The starting design was a 125-residue nanobody (VHH) that sat with all three CDR loops against its target, a VOC domain-containing protein from an unclassified Pseudoalteromonas. It covered a target loop and parts of the neighbouring helices and strands. All structures and effects on binding described here were computed, and none was measured in a laboratory.

Target sequence: MIYLTLNSNNFKETKEFYCTTLSLFKAQSDTRLICLAGELILDLDGSCPCAEFGIHIGDKQITILKTLEKTGVVYSFEINIAGDFLELIDPSGNKVGIWAHGGSIK

Starting nanobody: DVQLVESGGGLVQPGGSLRLSCAASGRTSSIAIMGWFRQAPGKAREFVVAIYSSGGTYDAVSLEGRFTISRDNAKNTVYLQINSLRPEDTAVYYCASSLPGRIYYARRSESYDYWGQGTLVTVSS

Folding the sequences together gives this model.
């Protein structure tokens, strides 16, 4: 089990981003998010530096680009031979990469 | 090191249409999103519409679909089609672009790193 503390200046908005907008986590509490793919827990903390981290979804498919666009969230997305790569910054300033190696991000 | 140049502004009658262009040059491969903003006399700059590199779009709900954004990747040019023009559409229209890896919402001007000088649209009798 891996724990990562994320800077959060708004717990509700940051929780909604990971759990609803990305749909990659579920909330155990207002400040603890559990990755649906397993082995990662995010602890939200208003007093730590911003983090940079990545989530490898492997050969899975996720459908999130339309949701990001509909909510006006800015993202960058790249398709190359190594896989699909999505980069964004969460509402609290943490940098998040999502890799689909053998899978897809739609 | 991205330069944006707007064109296509002018005087039009109410009910008319106009197409604005925004030509991008420089490091255009690093653009994540391009958008249009406008500023009417005496008012704050407001968001109109944006287009992602994917081709997806995000527009201001209050504009009721009268504004359509499109892109020609071969020309590095974004277009704003304005239909059913009204006097309240009179404004300076600005093109803007945002760098990758910034998550600020598309409607907020703080998310955009490069701006054109603007093109004036006047809707009057």
């Amino acid at each position: 089990m891996i724990y990562l503390t994320l800077n959060s200046n708004n717990f509700k908005e940051t929780k909604e981003f990971y759990c609803t907008t990305l749909s990659l986590f579920k909330a155990q509490s207002d400040t603890r998010l559990i990755c649906l793919a397993g082995e990662l827990i995010l602890d939200l903390d208003g007093s730590c530096p911003c983090a940079e981290f990545g989530i490898h979804i492997g050969d899975k498919q996720i459908t999130i680009l339309k949701t990001l666009e509909k909510t006006g969230v800015v993202y960058s997305f790249e398709i190359n031979i190594a896989g699909d790569f999505l980069e964004l910054i969460d509402p609290s300033g943490n940098k998040v990469g999502i890799w689909a190696h053998g899978g897809s991000i739609k | 090191d991205v330069q944006l140049v707007e064109s296509g502004g002018g005087l039009v009658q109410p009910g008319g249409s106009l197409r604005l262009s925004c030509a991008a040059s420089g490091r255009t491969s690093s653009i994540a999103i391009m958008g249009w903003f406008r500023q009417a006399p005496g008012k704050a700059r407001e968001f109109v519409v944006a287009i992602y590199s994917s081709g997806g779009t995000y527009d201001a709900v209050s504009l009721e679909g009268r504004f359509t954004i499109s892109r020609d990747n071969a020309k590095n040019t974004v277009y704003l089609q304005i239909n059913s023009l009204r006097p309240e559409d009179t404004a300076v229209y600005y093109c803007a672009s945002s760098l990758p890896g910034r998550i600020y919402y598309a409607r907020r001007s703080e998310s955009y790193d490069y701006w054109g000088q603007g093109t004036l649209v006047t809707v009057s009798s």

Numbering runs sequentially along each chain and follows no antibody scheme. In CDR1, Ile33 rested on target Val74. In CDR2, Tyr52 lay against target Glu69, Val73, Val74 and Tyr75 and hydrogen-bonded to the Val73 backbone, Ser54 bonded to target Glu69 and Tyr75, and Tyr58 covered target Lys70, Thr71 and Gly72. In CDR3, Pro100 met target Ser76, Tyr105 hydrogen-bonded to target Glu13, and Ala106 shared a backbone hydrogen bond with target Gly72. Each variant was built on, and compared with, the best design so far, called the working design.

## Variant 1

Pro100Arg/Ile103Gly replaced the proline against target Ser76 and an isoleucine that grazed target Val74 and Ile89. The variant was a better predicted binder and became the working design. Arg100 touched target Ser76 and Glu87 and formed a salt bridge with Glu78, while Gly103 remained marginal. A positive charge may have suited this acidic patch, although either swap could have produced the gain.

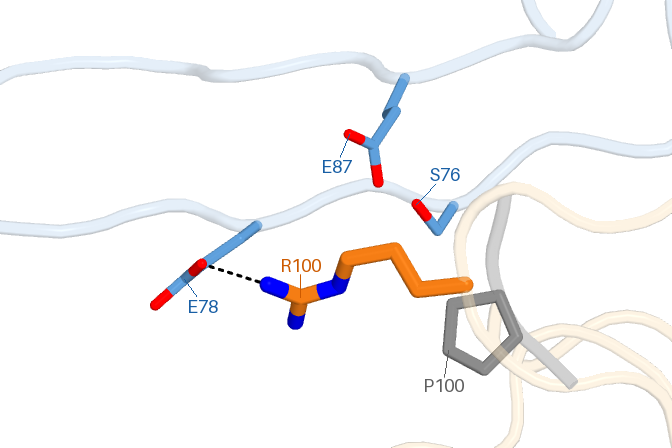
Pro100Arg is shown beside target Ser76, Glu78 and Glu87, with the old side chain gray, the new one orange and target residues blue. Each close-up shows one of several predicted models, with close polar atoms joined by dashes; the text counts only contacts that most of the models share.

## Variant 2

Ile33Arg/Tyr104Pro altered the isoleucine on target Val74 and a CDR3 tyrosine lying among target Phe17, Val73, Ile89, Asp90 and Pro91, its backbone hydrogen-bonded to that of Val74. The result was a far poorer predicted binder, which could not be placed reliably on the target. Proline lacks both an aromatic ring and a backbone amide hydrogen, and arginine brought charge to a nonpolar contact, so both were plausible causes.

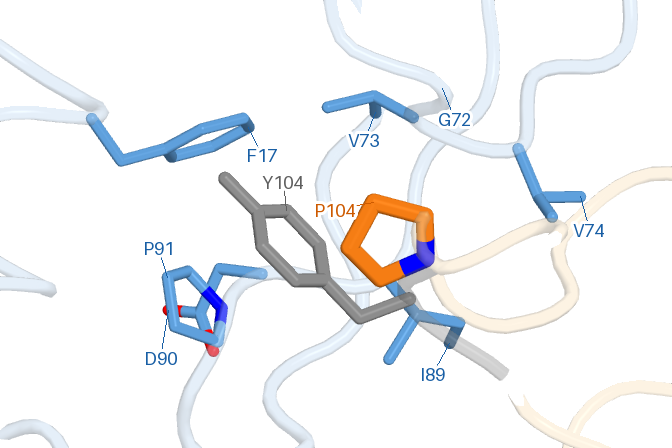
Tyr104Pro is overlaid on the earlier pose, near target Phe17, Val73, Val74 and Pro91.

## Variant 3

In Ser54Pro/Tyr105Arg, the outgoing serine had hydrogen-bonded to target Glu69 and Tyr75, and the tyrosine to target Glu13. This pair made a much poorer predicted binder, with no dependable placement. Proline removed a hydroxyl and may have distorted CDR2, while arginine's potential attraction to target Glu13 was evidently no rescue.

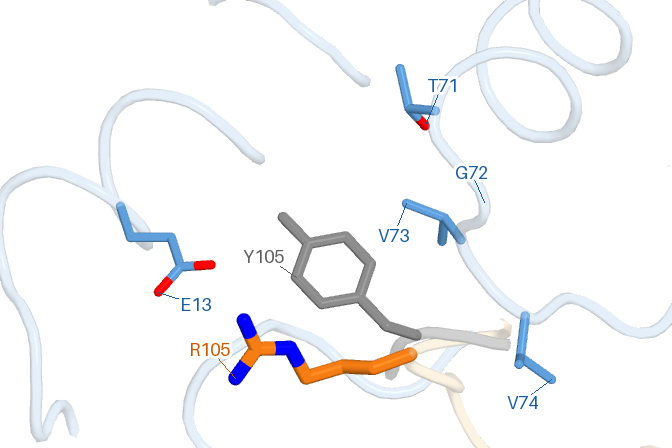
Tyr105Arg is superimposed on the earlier pose, beside target Glu13 and Thr71 to Val74.

## Variant 4

Ser54Val/Tyr104Met exchanged the serine bonded to target Glu69 and Tyr75 and the ring lying between target Phe17 and Pro91. It was a far poorer predicted binder, and its position on the target was uncertain. Valine cannot make serine's side-chain hydrogen bonds, and flexible methionine was probably a weak substitute for a flat ring.

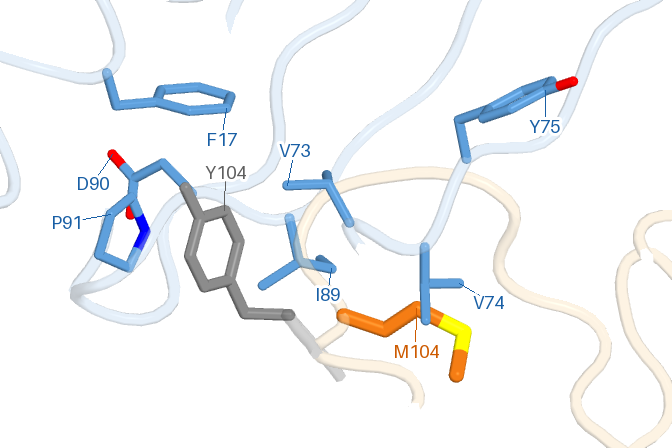
Tyr104Met is laid onto the earlier pose, among target Phe17, Val73, Ile89 and Pro91.

## Variant 5

Arg100Pro/Arg108Asp restored proline where arginine had reached target Ser76, Glu78 and Glu87, and reversed the charge of a CDR3 residue with no lasting target contact. A far better predicted binder emerged and became the working design, with Gly103 retained. Pro100 touched target Ser76 and Glu87 without the salt bridge, and Asp108 stayed out of steady contact. Binder Tyr52 gained a hydrogen bond to the target Leu68 backbone, while Ser54 lost its bond to target Tyr75. These contacts did not readily explain so large a gain; an indirect effect on loop shape was possible.

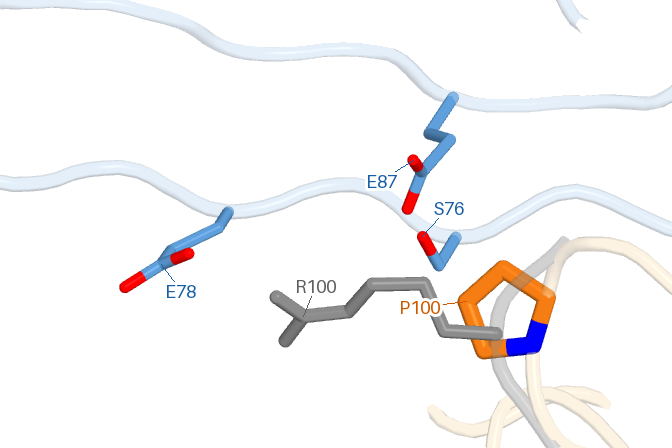
Arg100Pro appears with target Ser76, Glu78 and Glu87.

## Variant 6

Ser54Thr/Pro100Arg changed the serine now bonded only to target Glu69 and the proline on target Ser76 and Glu87. The variant was a poorer predicted binder. Thr54 hydrogen-bonded to target Tyr75 instead and leaned on Tyr75 and Phe77, Arg100 formed a salt bridge with target Glu87, and Tyr52 lost its bond to target Leu68. The rearrangement around CDR2 may have cost more than the salt bridge supplied.

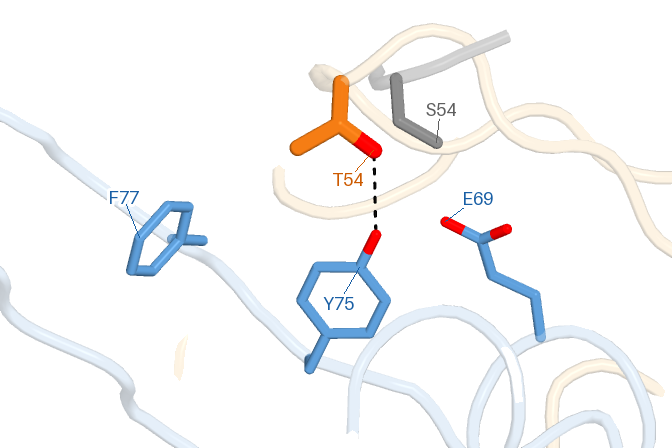
Ser54Thr is drawn with target Glu69, Tyr75 and Phe77.

## Variant 7

Ser54Ala/Tyr58Val shortened the side chain bonded to target Glu69 and the one spanning target Lys70 to Gly72. Together the swaps gave a much poorer predicted binder. Ala54 only grazed target Tyr75, and Val58 scarcely reached target Glu69 and Gly72. Binder Tyr52 took over the contact with target Val74 from Ile33 but lost its bond to target Leu68, and Tyr104 picked up target Ile89. The smaller residues probably loosened the hold of CDR2.

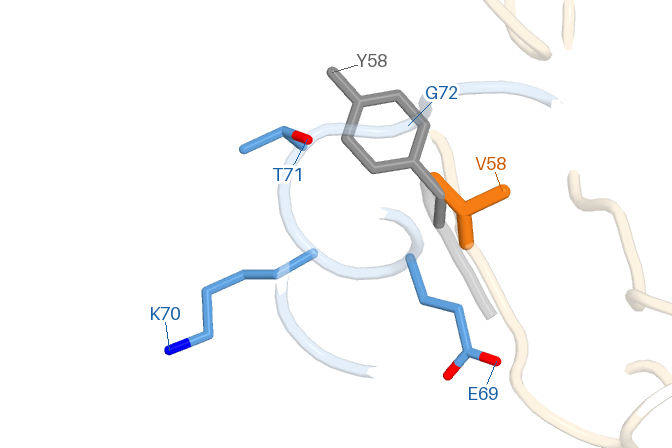
Tyr58Val is shown against target Glu69, Lys70, Thr71 and Gly72.

## Variant 8

Ala32Leu/Ser98Ala involved a CDR1 alanine on target Ser76 and a CDR3 serine that brushed target Val74. As a predicted binder it was about equal to the working design, which was kept. Leu32 still met target Ser76, Ala98 had no persistent contact, and Tyr105 settled against target Glu13. Both positions seemed tolerant of these swaps.

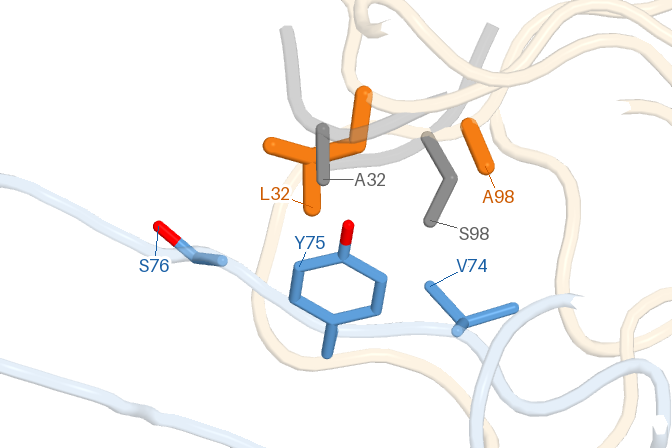
Ala32Leu and Ser98Ala appear near target Val74, Tyr75 and Ser76.

## Variant 9

Tyr58Pro/Pro100Asn replaced the ring over target Lys70 to Gly72 and the proline on target Ser76 and Glu87. This was a poorer predicted binder. Pro58 retained only target Gly72, and Asn100 made no steady contact. Binder Asp59 gained packing and a backbone hydrogen bond with target Lys70, which apparently did not make up for the lost surface.

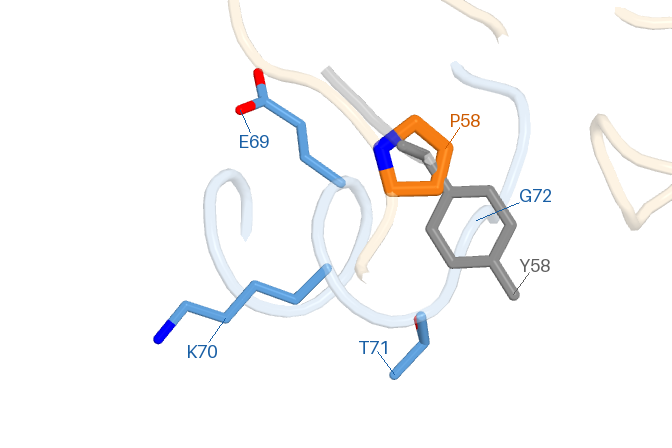
Tyr58Pro is drawn beside target Glu69 to Gly72.

## Variant 10

Gly56Ser/Tyr104Asn changed a CDR2 glycine just within reach of target Glu69 and the tyrosine against target Phe17, Val73, Asp90 and Pro91. The outcome was a far poorer predicted binder, for which no trustworthy arrangement was found. Small, polar asparagine was probably ill suited to that largely nonpolar patch, though the serine may have contributed.

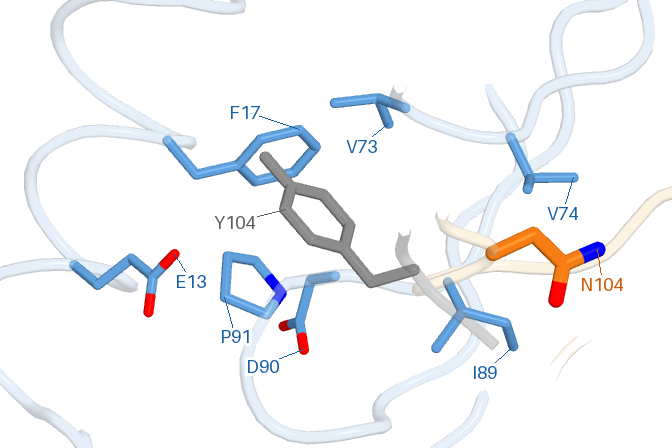
Tyr104Asn is overlaid on the earlier pose, near target Phe17, Val73, Asp90 and Pro91.

## Variant 11

Ile33Val/Asp108Asn trimmed the side chain on target Val74 and neutralized an aspartate that had no regular target partner. These swaps yielded a poorer predicted binder. Val33 still touched target Val74, and Asn108 remained unengaged. Binder Tyr105 gained packing on target Glu13, while Tyr52 lost its bond to target Leu68. Either reduced nonpolar bulk or the missing charge could have been responsible.

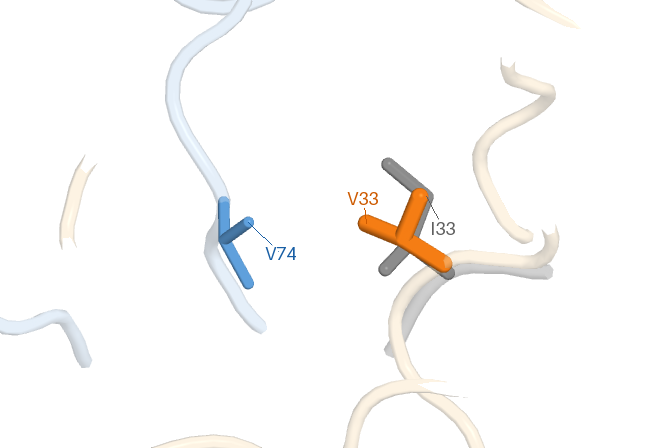
Ile33Val is shown with target Val74.

## Variant 12

Tyr52Phe/Ser54Val removed the hydroxyls of the tyrosine bonded to the target Leu68 and Val73 backbone and of the serine bonded to target Glu69. The variant proved a much poorer predicted binder and had no reliable docking position. Since phenylalanine kept the ring, the result suggested that nonpolar packing alone was insufficient in this part of CDR2, although valine's branching may also have interfered.

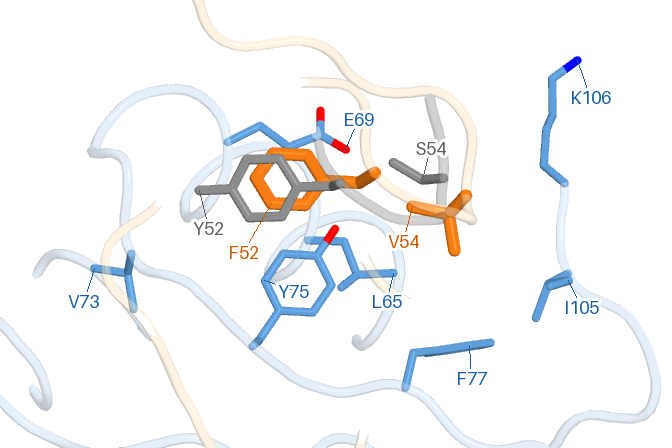
Tyr52Phe and Ser54Val are drawn with target residues including Glu69, Val73, Tyr75 and Phe77.

## Variant 13

Tyr52Asn/Tyr105Thr exchanged two tyrosines, the first set against target Glu69, Val73 and Tyr75 and the second bonded to target Glu13. A far poorer predicted binder resulted, with its placement unresolved. Both replacements can form hydrogen bonds, but they were probably too short to reach the same partners.

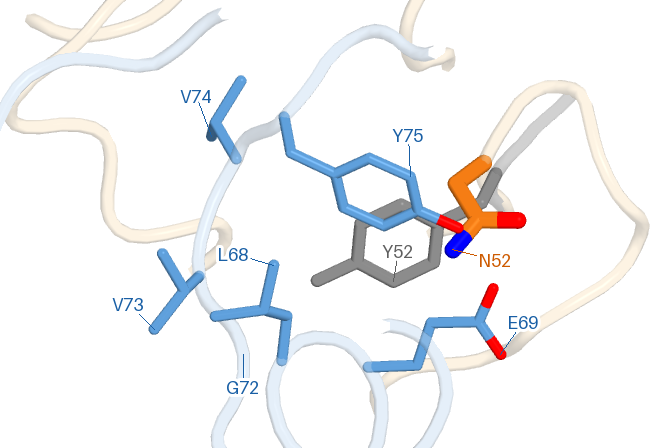
Tyr52Asn is superimposed on the earlier pose, beside target Leu68, Glu69, Val73 and Tyr75.

## Variant 14

Ser54Arg/Ala106Glu put charges in place of the serine bonded to target Glu69 and the alanine whose backbone paired with target Gly72. It was a much poorer predicted binder, and no convincing complex formed. Although arginine could in principle pair with target Glu69, long side chains may not have fitted at these close contacts.

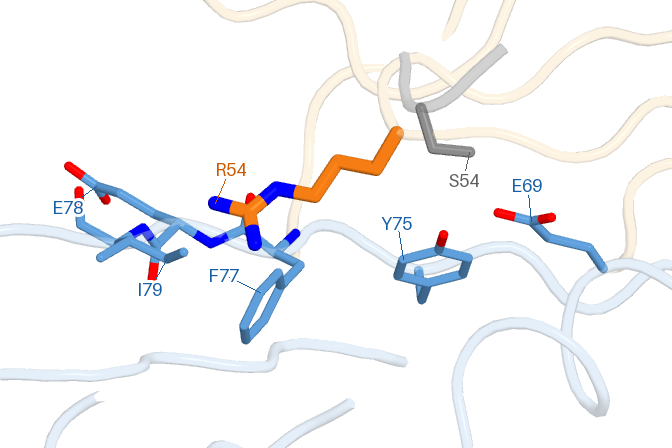
Ser54Arg is laid onto the earlier pose, near target Glu69, Tyr75, Phe77 and Glu78.

## Variant 15

Tyr104Ser/Tyr105Leu replaced adjacent rings, one on the target patch around Phe17 and Pro91 and the other bonded to target Glu13. The pair produced a far poorer predicted binder. Ser104 kept the backbone bond to target Val74, touched Ile89 and hydrogen-bonded to the target backbone at Ile89 and Asp90. Leu105 rested on target Val73. The new bonds apparently could not offset the loss of aromatic packing and of the link to target Glu13.

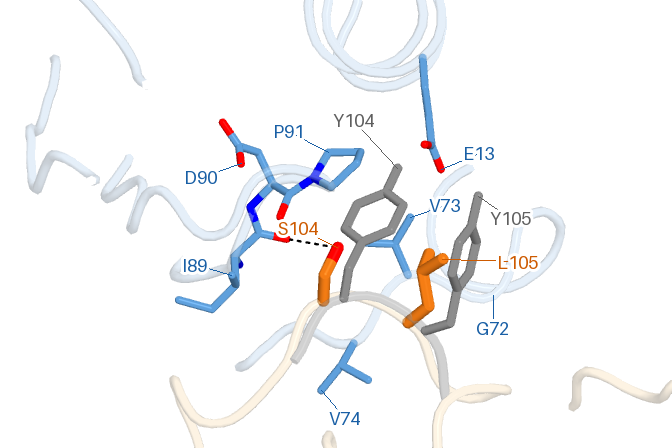
Tyr104Ser and Tyr105Leu appear with target Glu13, Val73, Val74, Ile89 and Asp90.

## Variant 16

Gly56Asn/Tyr104Phe enlarged the glycine near target Glu69 and took the hydroxyl from the ring on target Phe17, Val73, Asp90 and Pro91. This variant was a poorer predicted binder. Phe104 preserved the tyrosine's contacts, and Asn56 touched and hydrogen-bonded to target Glu69, but Tyr52 lost its bond to target Leu68. The asparagine may have shifted CDR2, though a role for the missing hydroxyl could not be excluded.

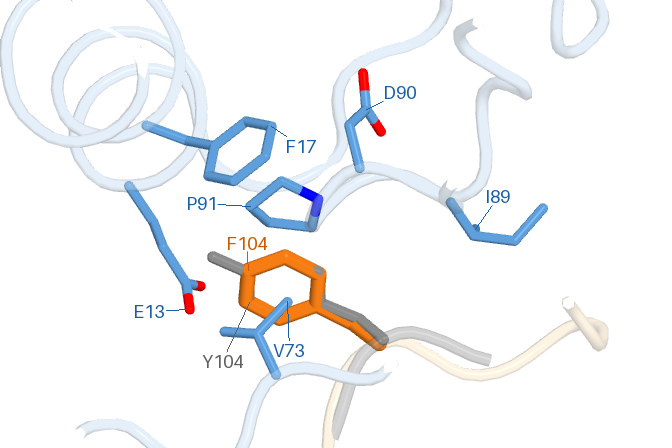
Tyr104Phe is shown among target Glu13, Phe17, Val73, Asp90 and Pro91.

## Variant 17

Tyr104Leu/Tyr105Phe placed purely nonpolar residues where tyrosines had met the target Phe17 patch and target Glu13. The result was a much poorer predicted binder. Leu104 held the other contacts but no longer reached target Phe17, and Phe105 lay on target Val73 with no bond to Glu13. Binder Tyr52 also lost its bond to target Leu68. Hydrophobic character alone seemed inadequate at this pair of positions.

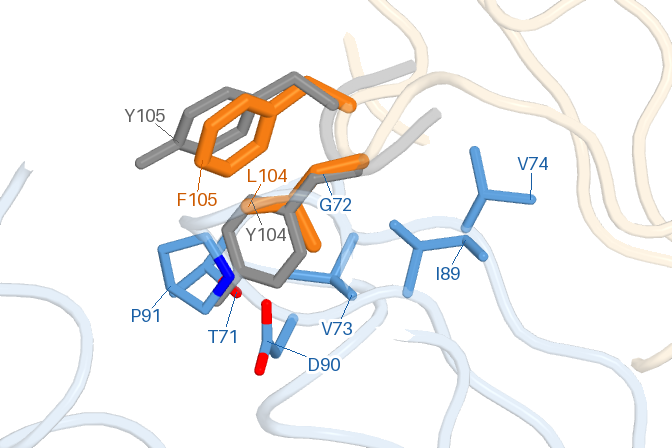
Tyr104Leu and Tyr105Phe are drawn near target Val73, Val74, Asp90 and Pro91.

## Variant 18

Ile33Phe/Tyr104Val added a ring at the contact with target Val74 and removed the one against target Phe17, Val73, Asp90 and Pro91. This made a far poorer predicted binder. Phe33 stayed on target Val74. Val104 kept its backbone bond and touched target Ile89 to Pro91, but missed Phe17 and Val73. Binder Tyr105 gained contact with target Val73, and Tyr52 lost its bond to target Leu68. Valine was probably too short to span the patch.

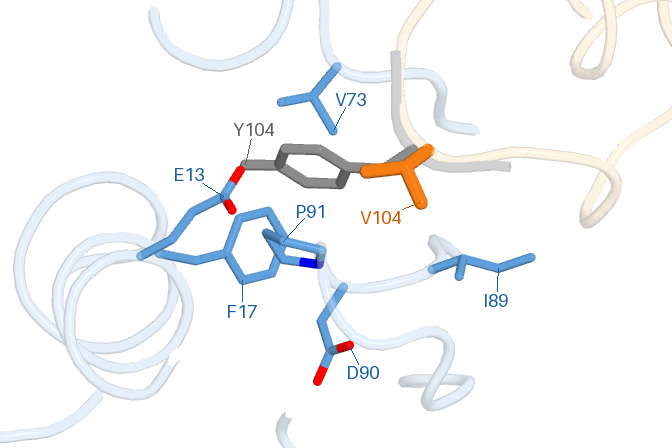
Tyr104Val appears beside target Phe17, Val73, Ile89, Asp90 and Pro91.

## Variant 19

Gly56Val/Arg107Thr changed the glycine that skimmed target Glu69 and a CDR3 arginine without a stable target contact. The variant was a much poorer predicted binder. Val56 pressed on target Glu69, Thr107 remained unengaged, and Tyr104 gained contact with target Ile89. The contacts did not explain the decline, which may have reflected altered loop conformations.

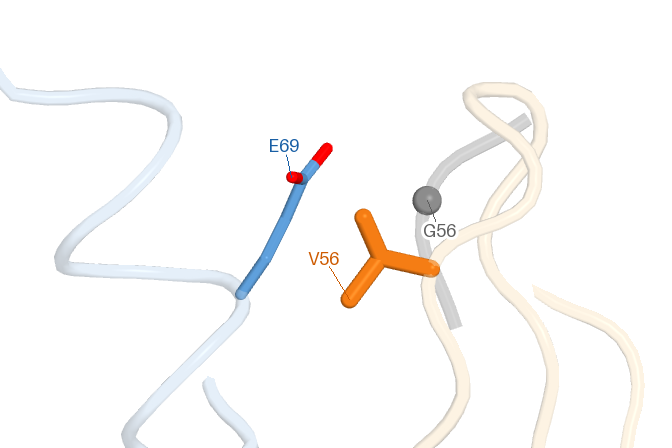
Gly56Val is shown next to target Glu69.

## The final design and what the predictions favored

The best design overall was variant 5, a far better predicted binder than the start, with an interface modelled at moderate confidence. Because position 100 had returned to proline, its net changes were Ile103Gly/Arg108Asp. Neither residue made a substantial target contact, so their benefit was presumably indirect.

Final nanobody: DVQLVESGGGLVQPGGSLRLSCAASGRTSSIAIMGWFRQAPGKAREFVVAIYSSGGTYDAVSLEGRFTISRDNAKNTVYLQINSLRPEDTAVYYCASSLPGRGYYARDSESYDYWGQGTLVTVSS

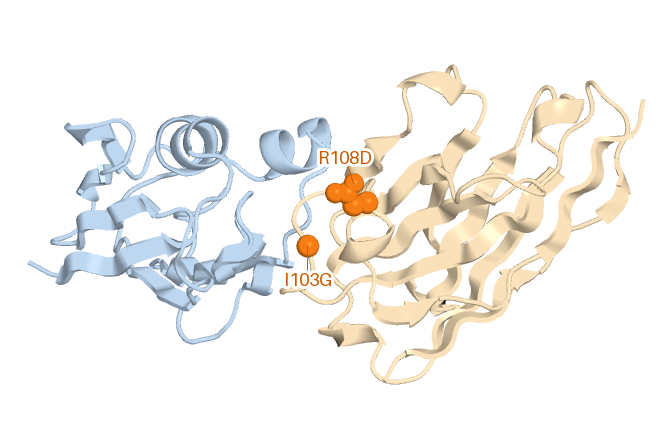
The final complex is shown with the target pale blue, the binder pale orange and the side chains that differ from the start as orange spheres.

The predictions favored a binder that held the target loop from Gly72 to Tyr75 between CDR2 and CDR3, although swaps always came in pairs and preferences at single positions remain inferences. In CDR3, position 104 called for an aromatic ring reaching from target Phe17 and Val73 to Pro91, with its backbone paired to target Val74. Tyrosine fared best, and the phenylalanine variant declined least. Tyr105 supplied a hydrogen bond to target Glu13, small Ala106 paired with the target Gly72 backbone, and Pro100 sufficed against target Ser76 and Glu87. In CDR2, the favored set was Tyr52 for packing and bonds to the target backbone, a small hydroxyl at 54 for target Glu69, glycine at 56, and a broad ring at 58 over target Lys70 to Gly72. In CDR1, nonpolar Ile33 suited target Val74.

The predictions argued against shrinking the interface tyrosines, stripping the CDR2 hydroxyls, enlarging positions 54 and 56, or putting long charged residues at 33, 54 or 106. They favored keeping this aromatic, hydrogen-bonded core intact, together with Gly103 and Asp108, over trading any part of it for a new salt bridge or hydrogen bond.